This example follows a small designed protein, the binder, as its side chains are changed against one fixed target, a YecA family protein from Piscirickettsiaceae. The two chains are these.

Target, YecA family protein: MLKAHPELESPAFIQGLLAGMVCGNGDTSETDWIKQLLEEADTKSVKESFLVALHALHGATQEGLQGADFDFNLCLPDDQVGLDWRARMLSHFCEGFLYGMGLTSQASNPLKGDPAELLEDFSQIAQMDTSGLAEASDEDEADFTELVEFVKVGVLTIHETLNPAERKPIPMDQPPTDTLH
Binder, starting design: MRDFGEFALKAYEFLIRIYERALREAEEAGDDEATRALIAKLRRQLARLRELYAEQLRRAERRRRRRRRRR

A model of the two together, with the target as the first chain:
């Protein structure tokens, strides 16, 4: 596993990083993302079982981002885990997303409208104090369910806004000048 | 955003706006089976979101009144 950065052992952060990189650069490859993870962990190798898990996560995340019916699923702990931990993992997703966006050429272009507001909201969620959620009520659980939906729909909104359907006869957009490498 | 209820209120307001827009677009798009299924899904989600939003607003108002009385 990735030893140098404890949050990098979080599946939510790892998925967030991918989603942010893809939203900021639609040409992001699985290899680009894995190389970035290795750089952040300051390591050159990982176990084969971890690579298999990353490949599965990459496929599921890409499929969710391309879906039209809001079926993008976040890699969060299941409902048996306390709400404070699940909320912390959502914060990790938002942190990863912001970091991944920052790695792309999109970072040098100011955002506006819904994407800009969503990124600020994600920043606040990334800094959320989850300690008060250790004894969550049923109402807190319902609110959290919809906060997760907010993040999902927010990512889809940013993705669609920054990666509109290609309309030209020939693909005219060159890859961003600096992908993560 | 200082407490979890404020995050929830913001989430409800955004989701309601997005789902209302998506519903309007779906209603204009056509009448095929996939579009009808999407419309039904969006209507169910929007109704749920509106109920949760109204409840959170009531909870927020009760919290404000209790803080005033408890001082």

Every structure and every outcome described here is computed from predicted interfaces; nothing has been measured, and whether any of these designs really binds is unknown.

The site on the target is built mostly from helices, and it has two characters. One is greasy: L118, I125, M128, L133, F144, L147, F150 and V153 offer hydrophobic surface. The other is acidic: D114, E117, D121, D140, D143, E146 and E149 carry negative charge close to that surface. A binder has to satisfy both.

The starting binder is modelled as a short leading segment followed by two helices. Helix 1 supplies most of the hydrophobic contact. Its F4 and F7 sit against the target's M128 and neighboring residues, A11 lies on L147 and F150, F14 reaches L118, F150, V153 and G154, and L15 covers E149, F150 and V153. The same helix brings K10 to the target's D121, and R17 and R21 to D114. Helix 2 lies nearer the acidic side, with R48 paired to E146, L49 and L52 resting on E146, and R59 paired to D143. This design is the first reference; a variant replaces it only if it is predicted to bind better.

The first variant carries A11->L. The substitution seems to hurt binding, and the predicted loss is large. In the reference, the binder's A11 is a small side chain resting on the target's L147 and F150. Leucine is just as hydrophobic but much bulkier, so a likely reason is that there is too little room for it. The model gives no reliable placement for the variant, so the clash cannot be seen directly. The reference stays as it was.

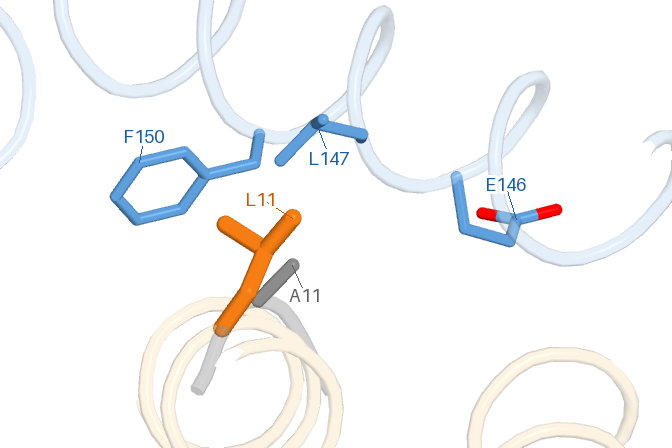
Binder substitution A11->L near the target's E146, L147 and F150, with the old side chain in gray, the new one in orange and the target's residues in blue, the variant laid onto the earlier design's pose. Throughout, dashed lines are the polar contacts of just the one model drawn; the text goes by what most predictions agree on, which may be fewer bonds.

The next variant changes helix 2, with L52->Y. The affinity conferred by this substitution is predicted to trail that of the reference. The binder's L52 lies against the target's E146, touching it without any polar bond. Tyrosine is larger and brings a hydroxyl group, which might have been expected to suit an acidic neighbor. The variant has no dependable modelled pose, so the contacts do not explain the result. The substitution is dropped.

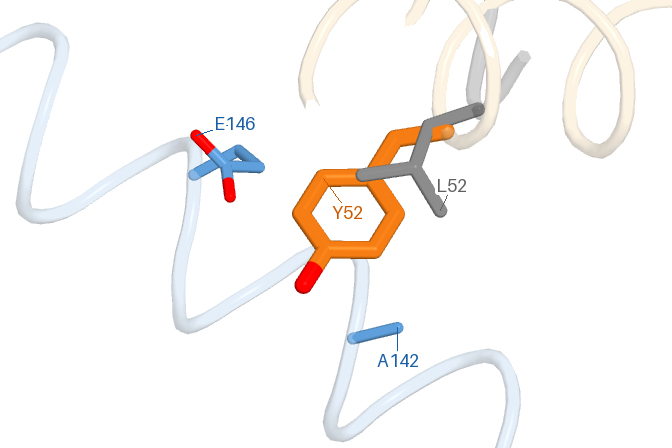
Binder substitution L52->Y near the target's A142 and E146, with the variant laid onto the earlier design's pose.

L15->W enlarges a side chain in the middle of helix 1. According to the prediction, the variant binds the target far worse than the reference. L15 fits against the target's E149, F150 and V153, a patch that is part greasy and part acidic. Tryptophan keeps the hydrophobic character but is much larger, and its size is the probable difficulty, although the model does not settle on a placement that would show it. Leucine remains at position 15.

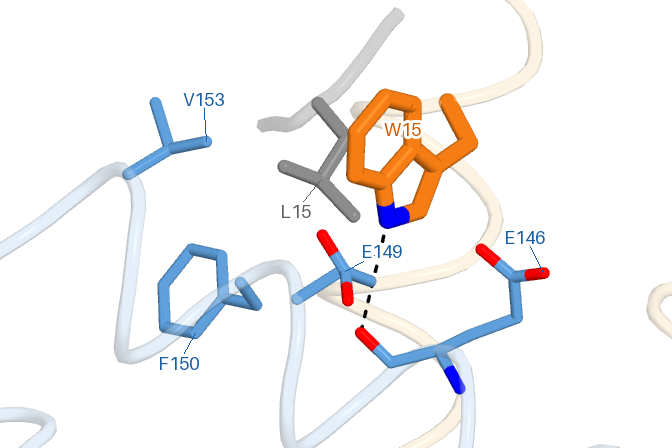
Binder substitution L15->W near the target's E146, E149, F150 and V153.

Three substitutions now come together: R2->M + F7->L + R48->Q. As a set they seem to help binding in the prediction, and the variant becomes the new reference. R2 had no lasting contact with the target; M2 packs against the target's Q124, and its backbone hydrogen-bonds to the same residue. L7 still covers Q124, I125 and M128 but no longer reaches L147, which F7 did. R48 gives up a salt bridge with E146, and Q48 puts nothing in its place. The whole binder shifts a little, bringing M1 onto the target's Q127. The gains around the leading segment may outweigh the lost salt bridge, but the three changes were not separated, so no single one can take the credit.

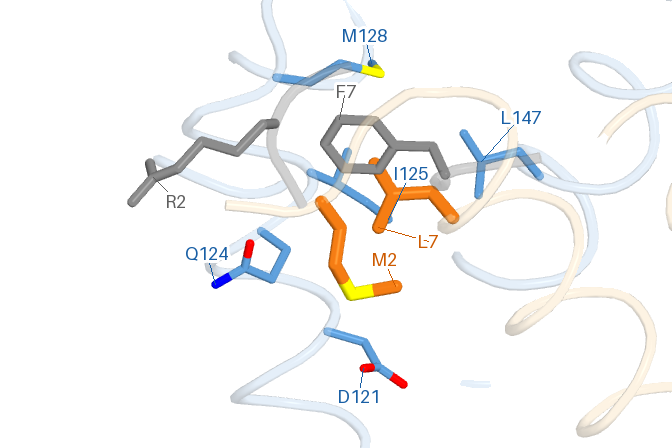
Binder substitutions F7->L and R2->M near the target's D121, Q124, I125, M128 and L147.

With that reference in place, Y12->R puts a positive charge among acidic residues. The affinity conferred by the substitution is predicted to trail that of the reference. Y12 hydrogen-bonds to the target's D143 and packs on D143 and E146. R12 does form a salt bridge with D143, and its side chain hydrogen-bonds to the backbone of A142. Yet the pose shifts, and helix 2 loses two links to the same aspartate: the hydrogen bond from Q56 and the salt bridge from R59. A plausible reading is that the new charge pairing comes at the expense of existing ones. Y12 is kept.

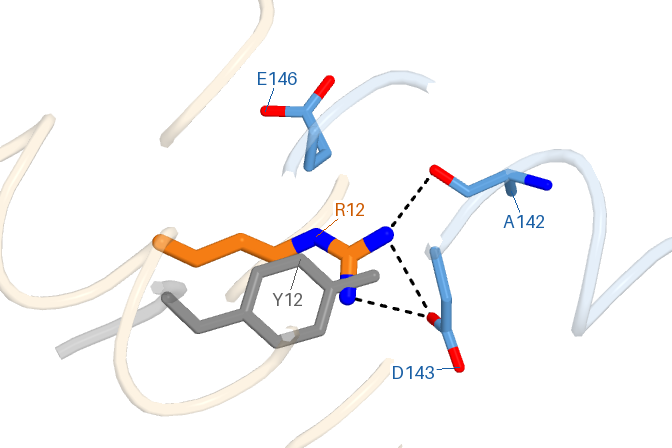
Binder substitution Y12->R near the target's A142, D143 and E146.

M1->E tests the very start of the chain. According to the prediction, the variant binds the target no differently from the reference. M1 packs on the target's Q127, while E1 makes only marginal contact with Q124. Exchanging a greasy side chain for a charged one at this position seems to matter little, perhaps because the nearby glutamines are polar but uncharged. With nothing gained, the substitution is not carried forward.

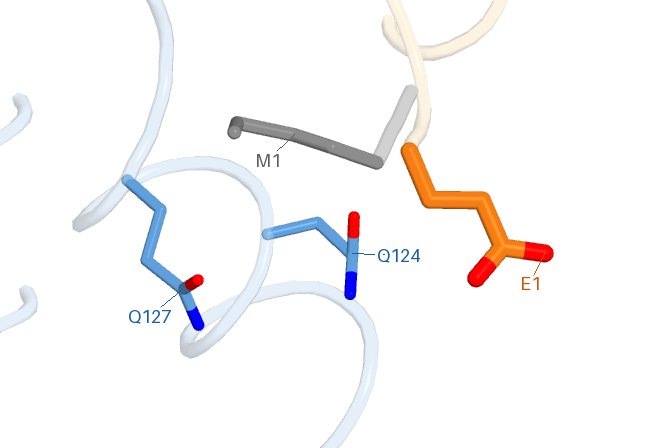
Binder substitution M1->E near the target's Q124 and Q127.

Q45->R adds a positive charge to helix 2. The substitution seems to help binding, according to the prediction, and it becomes part of the reference. Q45 had no steady partner on the target. R45 forms a salt bridge with the target's E146, and R59, further along the same helix, gains one with D140. Opposite charges attract, and an arginine facing this acidic stretch is a natural match. Because this is the only substitution made, the predicted gain can be assigned to it.

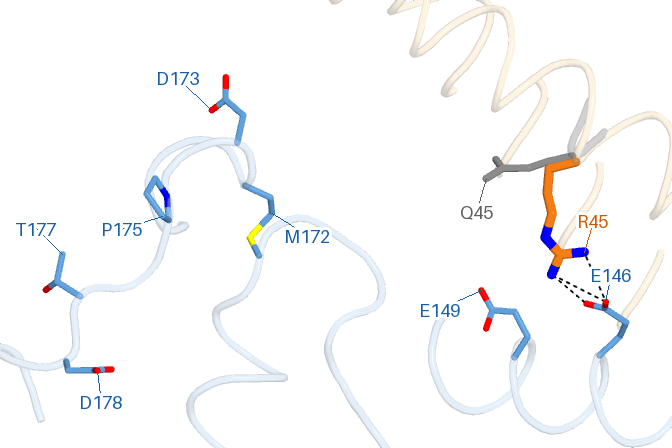
Binder substitution Q45->R near the target's E146 and E149.

L15->V returns to the middle of helix 1, this time with a smaller side chain. The affinity conferred by the substitution is predicted to fall far below that of the reference. V15 still touches the target's E149, F150 and V153 but loses the contact with E146 that L15 makes. Elsewhere, Y12 no longer packs on D143, and R59 loses its salt bridge with D140, while F14, Y19 and A22 pick up new contacts. Valine is shorter than leucine and probably fills the site less well. Since the much larger tryptophan also does badly here, position 15 appears sensitive to size in both directions. Leucine stays.

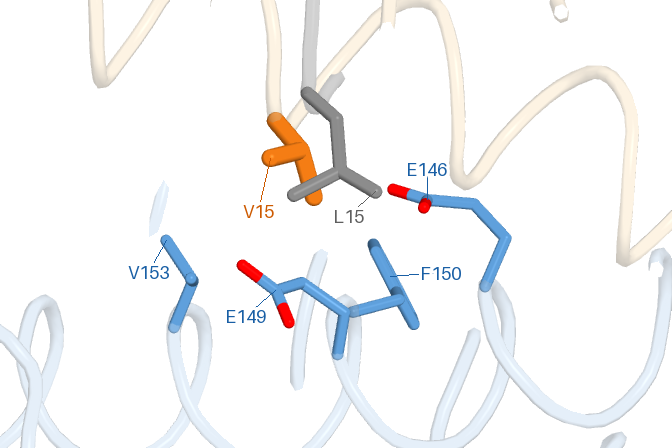
Binder substitution L15->V near the target's E146, E149, F150 and V153.

A11->V is a gentler enlargement at position 11 than leucine was. According to the prediction, this variant too binds the target far worse than the reference. V11 actually touches more of the target than A11 does, adding E146 to L147 and F150. But the pose shifts, and the cost appears at the other end of the interface: M2 loses its backbone hydrogen bond to Q124, and F4 loses its packing on D140 and F144. The added bulk may push the helix out of its best position. More contact at one residue is not the same as a better interface. Alanine is retained.

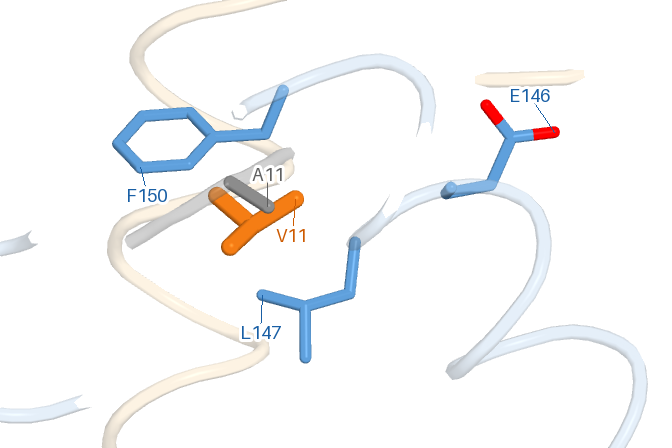
Binder substitution A11->V near the target's E146, L147 and F150.

The next variant combines L7->D + R45->E + L52->K. Together these substitutions seem to hurt binding badly in the prediction. L7 packs on the target's Q124, I125 and M128, whereas D7 sits against F150 in a pose that is different overall. E45 cannot form the salt bridge that R45 makes with E146, and K52 finds no steady contact. Placing a charged side chain on greasy surface and an acid beside other acids are both unfavorable, but the set does not show which change does the most damage. The reference is unchanged.

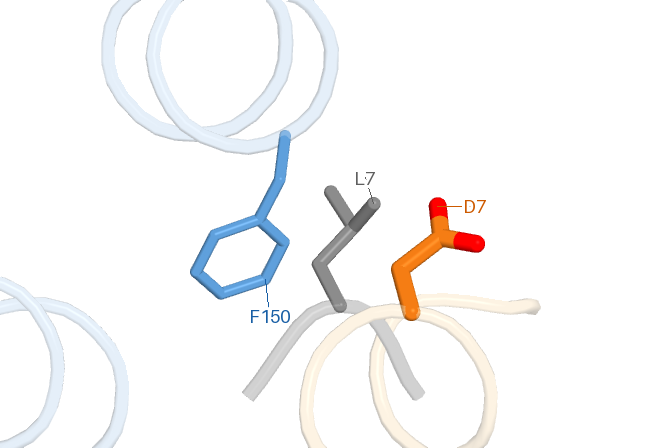
Binder substitution L7->D near the target's F150, with the old binder laid onto the new pose.

K10->M + R45->E + L49->E removes two positive charges and adds two negative ones. The affinity conferred by this set is predicted to be far below that of the reference. K10 forms salt bridges with the target's E117 and D121; M10 only packs, on D121 and F150. E45 loses the pairing with E146, and E49 places a like charge close to that same glutamate. Y12, L15 and L52 also lose contacts with the acidic side of the site. Charge repulsion is the likely common thread, though the shares of the three substitutions remain unknown. None is kept.

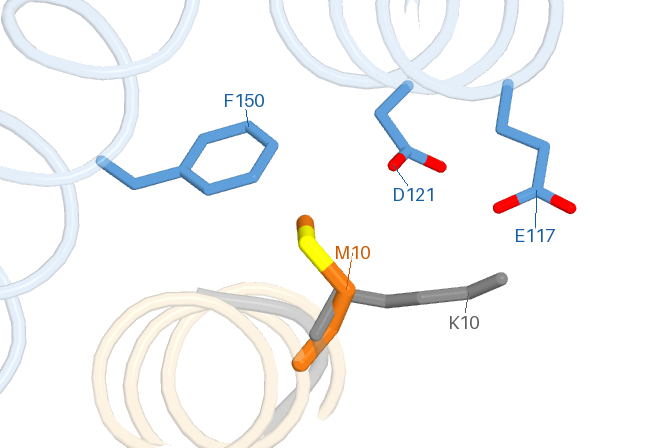
Binder substitution K10->M near the target's E117, D121 and F150.

M2->R + L7->F + A60->L restores two of the starting design's residues and adds a leucine to helix 2. According to the prediction, the variant binds the target far worse than the reference. R2 still packs on the target's Q124, but the backbone hydrogen bond is gone. F7 regains L147 while keeping Q124, I125 and M128. L60, like A60, has no steady contact, and R59 loses its salt bridge with D140. The lost polar links may contribute, but the contacts do not account for so large a drop, nor do they divide it among the three. M2, L7 and A60 remain.

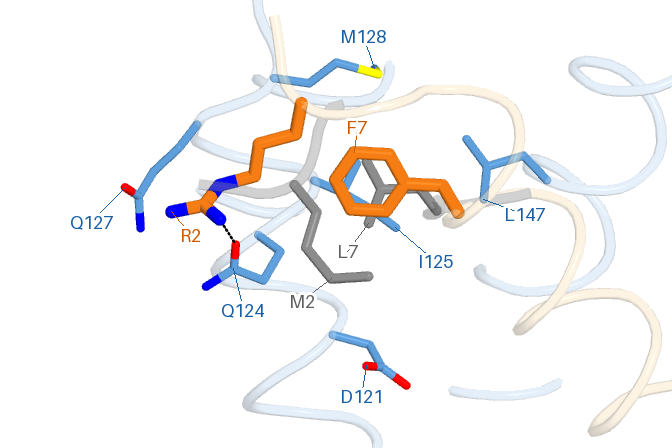
Binder substitutions L7->F and M2->R near the target's Q124, I125, M128 and L147.

F4->D + A8->N + F14->Y makes three positions on helix 1 more polar. The set seems to hurt binding, with a large predicted loss. F4 packs on the target's M128, L133, D140, D143, F144 and L147, so aspartate there would exchange a broad greasy surface for a negative charge near two aspartates. That is a likely source of trouble, but A8, which rests on D143, and F14, which sits among L118, F150, V153 and G154, change too. No trustworthy pose is available to tell them apart. The reference carries on with its original residues.

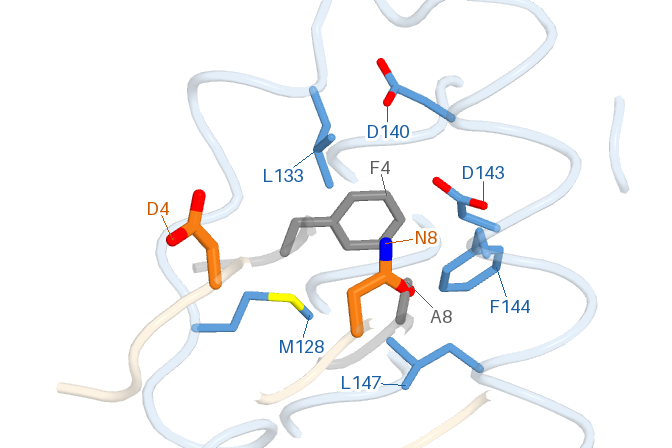
Binder substitutions F4->D and A8->N near the target's M128, L133, D140, D143, F144 and L147, with the variant laid onto the earlier design's pose.

F14->Q + I18->Q + R45->Y alters both helices. The affinity conferred by these substitutions is predicted to trail that of the reference by a wide margin. F14 and I18 both lie against the target's V153, and F14 also covers L118, F150 and G154. Glutamine is polar and a poor match for such surface, while Y45 has no positive charge to pair with E146. These losses fit the outcome, but the model offers no firm placement, and the substitutions were not tried singly. All three are set aside.

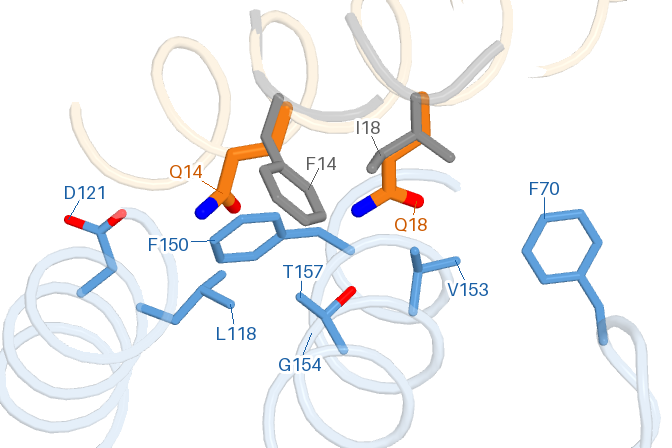
Binder substitutions F14->Q and I18->Q near the target's L118, F150 and V153, with the variant laid onto the earlier design's pose.

F4->Y + E27->Q + Q56->A comes next. According to the prediction, this variant binds the target better than the reference, and it takes over that role. Y4 keeps an aromatic ring against the target's L133, D140, D143, F144 and L147, though it gives up M128. Its side chain also hydrogen-bonds to the backbone of D140 and F144, which phenylalanine cannot do. Position 27 has no steady contact before or after. A56 loses the hydrogen bond that Q56 makes to D143, and R59 loses its link to D140 while keeping the one to D143. The bonds from Y4 are the clearest visible gain, but the three substitutions were made together, so the credit stays shared.

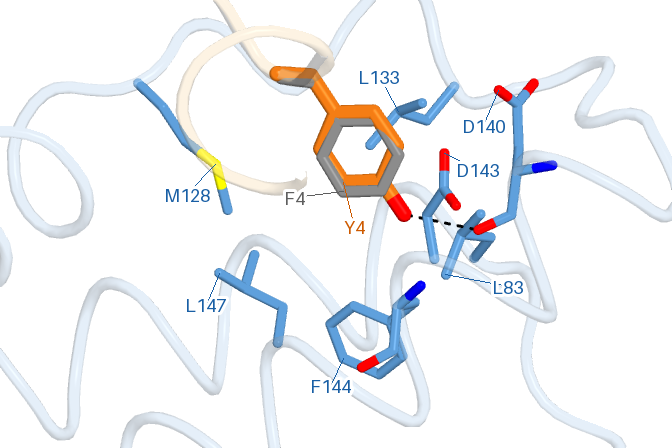
Binder substitution F4->Y near the target's L133, D140, D143, F144 and L147.

Y12->V + F14->W + L15->K changes three neighboring positions at the center of helix 1. The set seems to hurt binding severely in the prediction. V12 loses the hydrogen bond to the target's D143. W14 moves toward D114 and E117 and leaves V153 and G154. K15 gains salt bridges with E146 and E149 but gives up its packing on F150 and V153. The pose shifts, and R45 loses its pairing with E146. New charge pairs apparently do not make up for the lost hydrophobic contact, although the set cannot show which substitution costs most. The reference stands.

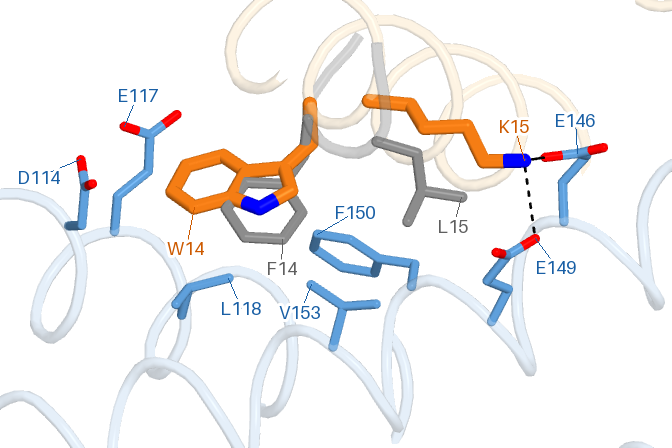
Binder substitutions F14->W and L15->K near the target's D114, E117, L118, E146, E149, F150 and V153.

L7->M + A11->V + L15->I keeps all three positions hydrophobic and changes only shape and size. The affinity conferred by the set is nevertheless predicted to be far below that of the reference. A11->V is already predicted to be very harmful alone, so it could account for much of this. L7 and L15 may add to the loss, but no reliable pose shows how M7 or I15 would sit. The three residues of the reference are kept.

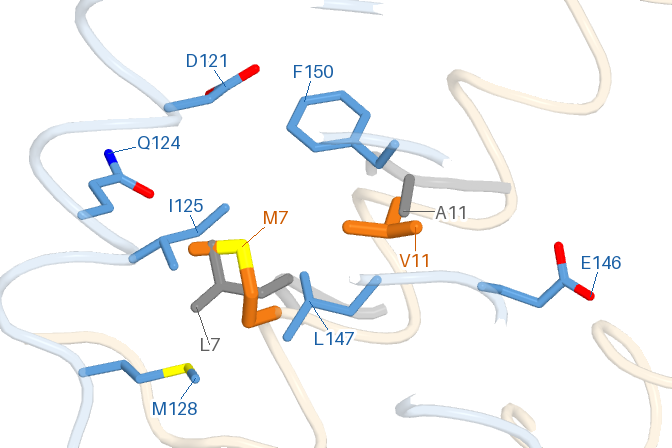
Binder substitutions L7->M and A11->V near the target's Q124, I125, M128, L147 and F150.

R59->Q is a single substitution near the end of helix 2. According to the prediction, the variant binds the target far worse than the reference. R59 packs on the target's E139 and forms a salt bridge with D143. Glutamine is polar but uncharged, so it cannot replace that salt bridge, which is the probable reason for the loss. The variant's own pose is too uncertain to confirm it. R59 remains.

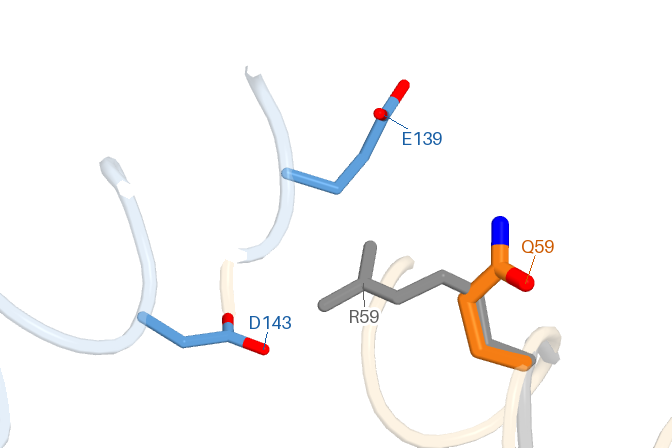
Binder substitution R59->Q near the target's E139 and D143, with the variant laid onto the earlier design's pose.

The overall best design is therefore the reference that came from F4->Y + E27->Q + Q56->A. Compared with the starting binder it carries R2->M, F4->Y, F7->L, E27->Q, Q45->R, R48->Q and Q56->A, and it is predicted to bind far better.

Best design: MMDYGELALKAYEFLIRIYERALREAQEAGDDEATRALIAKLRRRLAQLRELYAEALRRAERRRRRRRRRR

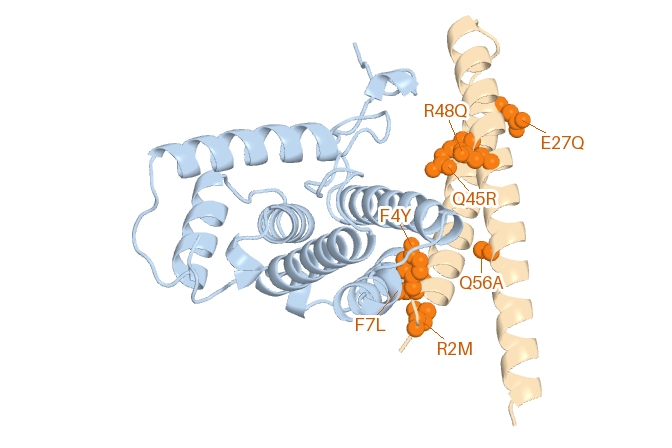
The whole complex of the best design, with the target in pale blue, the binder in pale orange and the side chains that differ from the starting design as orange spheres.

The predictions favor a binder that meets this target's greasy surface with closely fitted hydrophobic side chains and its acidic residues with positive charge. The firmest lessons come from single substitutions. Position 11 of the binder wants a small side chain: alanine is favored, and both valine and leucine are predicted to be far worse. Position 15 wants leucine, with tryptophan and valine each far worse alone, and isoleucine and lysine found only in sets that fail. Position 59 wants arginine to pair with the target's D143, and position 45 favors arginine over glutamine to pair with E146. Tyrosine at 12 and leucine at 52 are each preferred to the one single alternative tried, arginine and tyrosine respectively. Position 1 tolerates either methionine or glutamate.

Other lessons are less certain because substitutions came together. An aromatic side chain suits position 4, and tyrosine, which adds hydrogen bonds, appears in the best design. Leucine at 7, phenylalanine at 14 and lysine at 10 belong to the favored interface, and every set that replaced them in the improved designs did far worse, but none of these replacements was tested alone. R17 and R21, which pair with the target's D114, were never changed, so their importance is only suggested by their contacts.

What to avoid follows from the same evidence: added bulk at position 11, a poorly sized side chain at 15 and, more tentatively, acidic side chains facing the target's own acids. Positive charge is not a cure for everything, either. Arginine at 12 gains a salt bridge and is still predicted to be worse, so a new charge pair is worth having only where it leaves the existing contacts in place.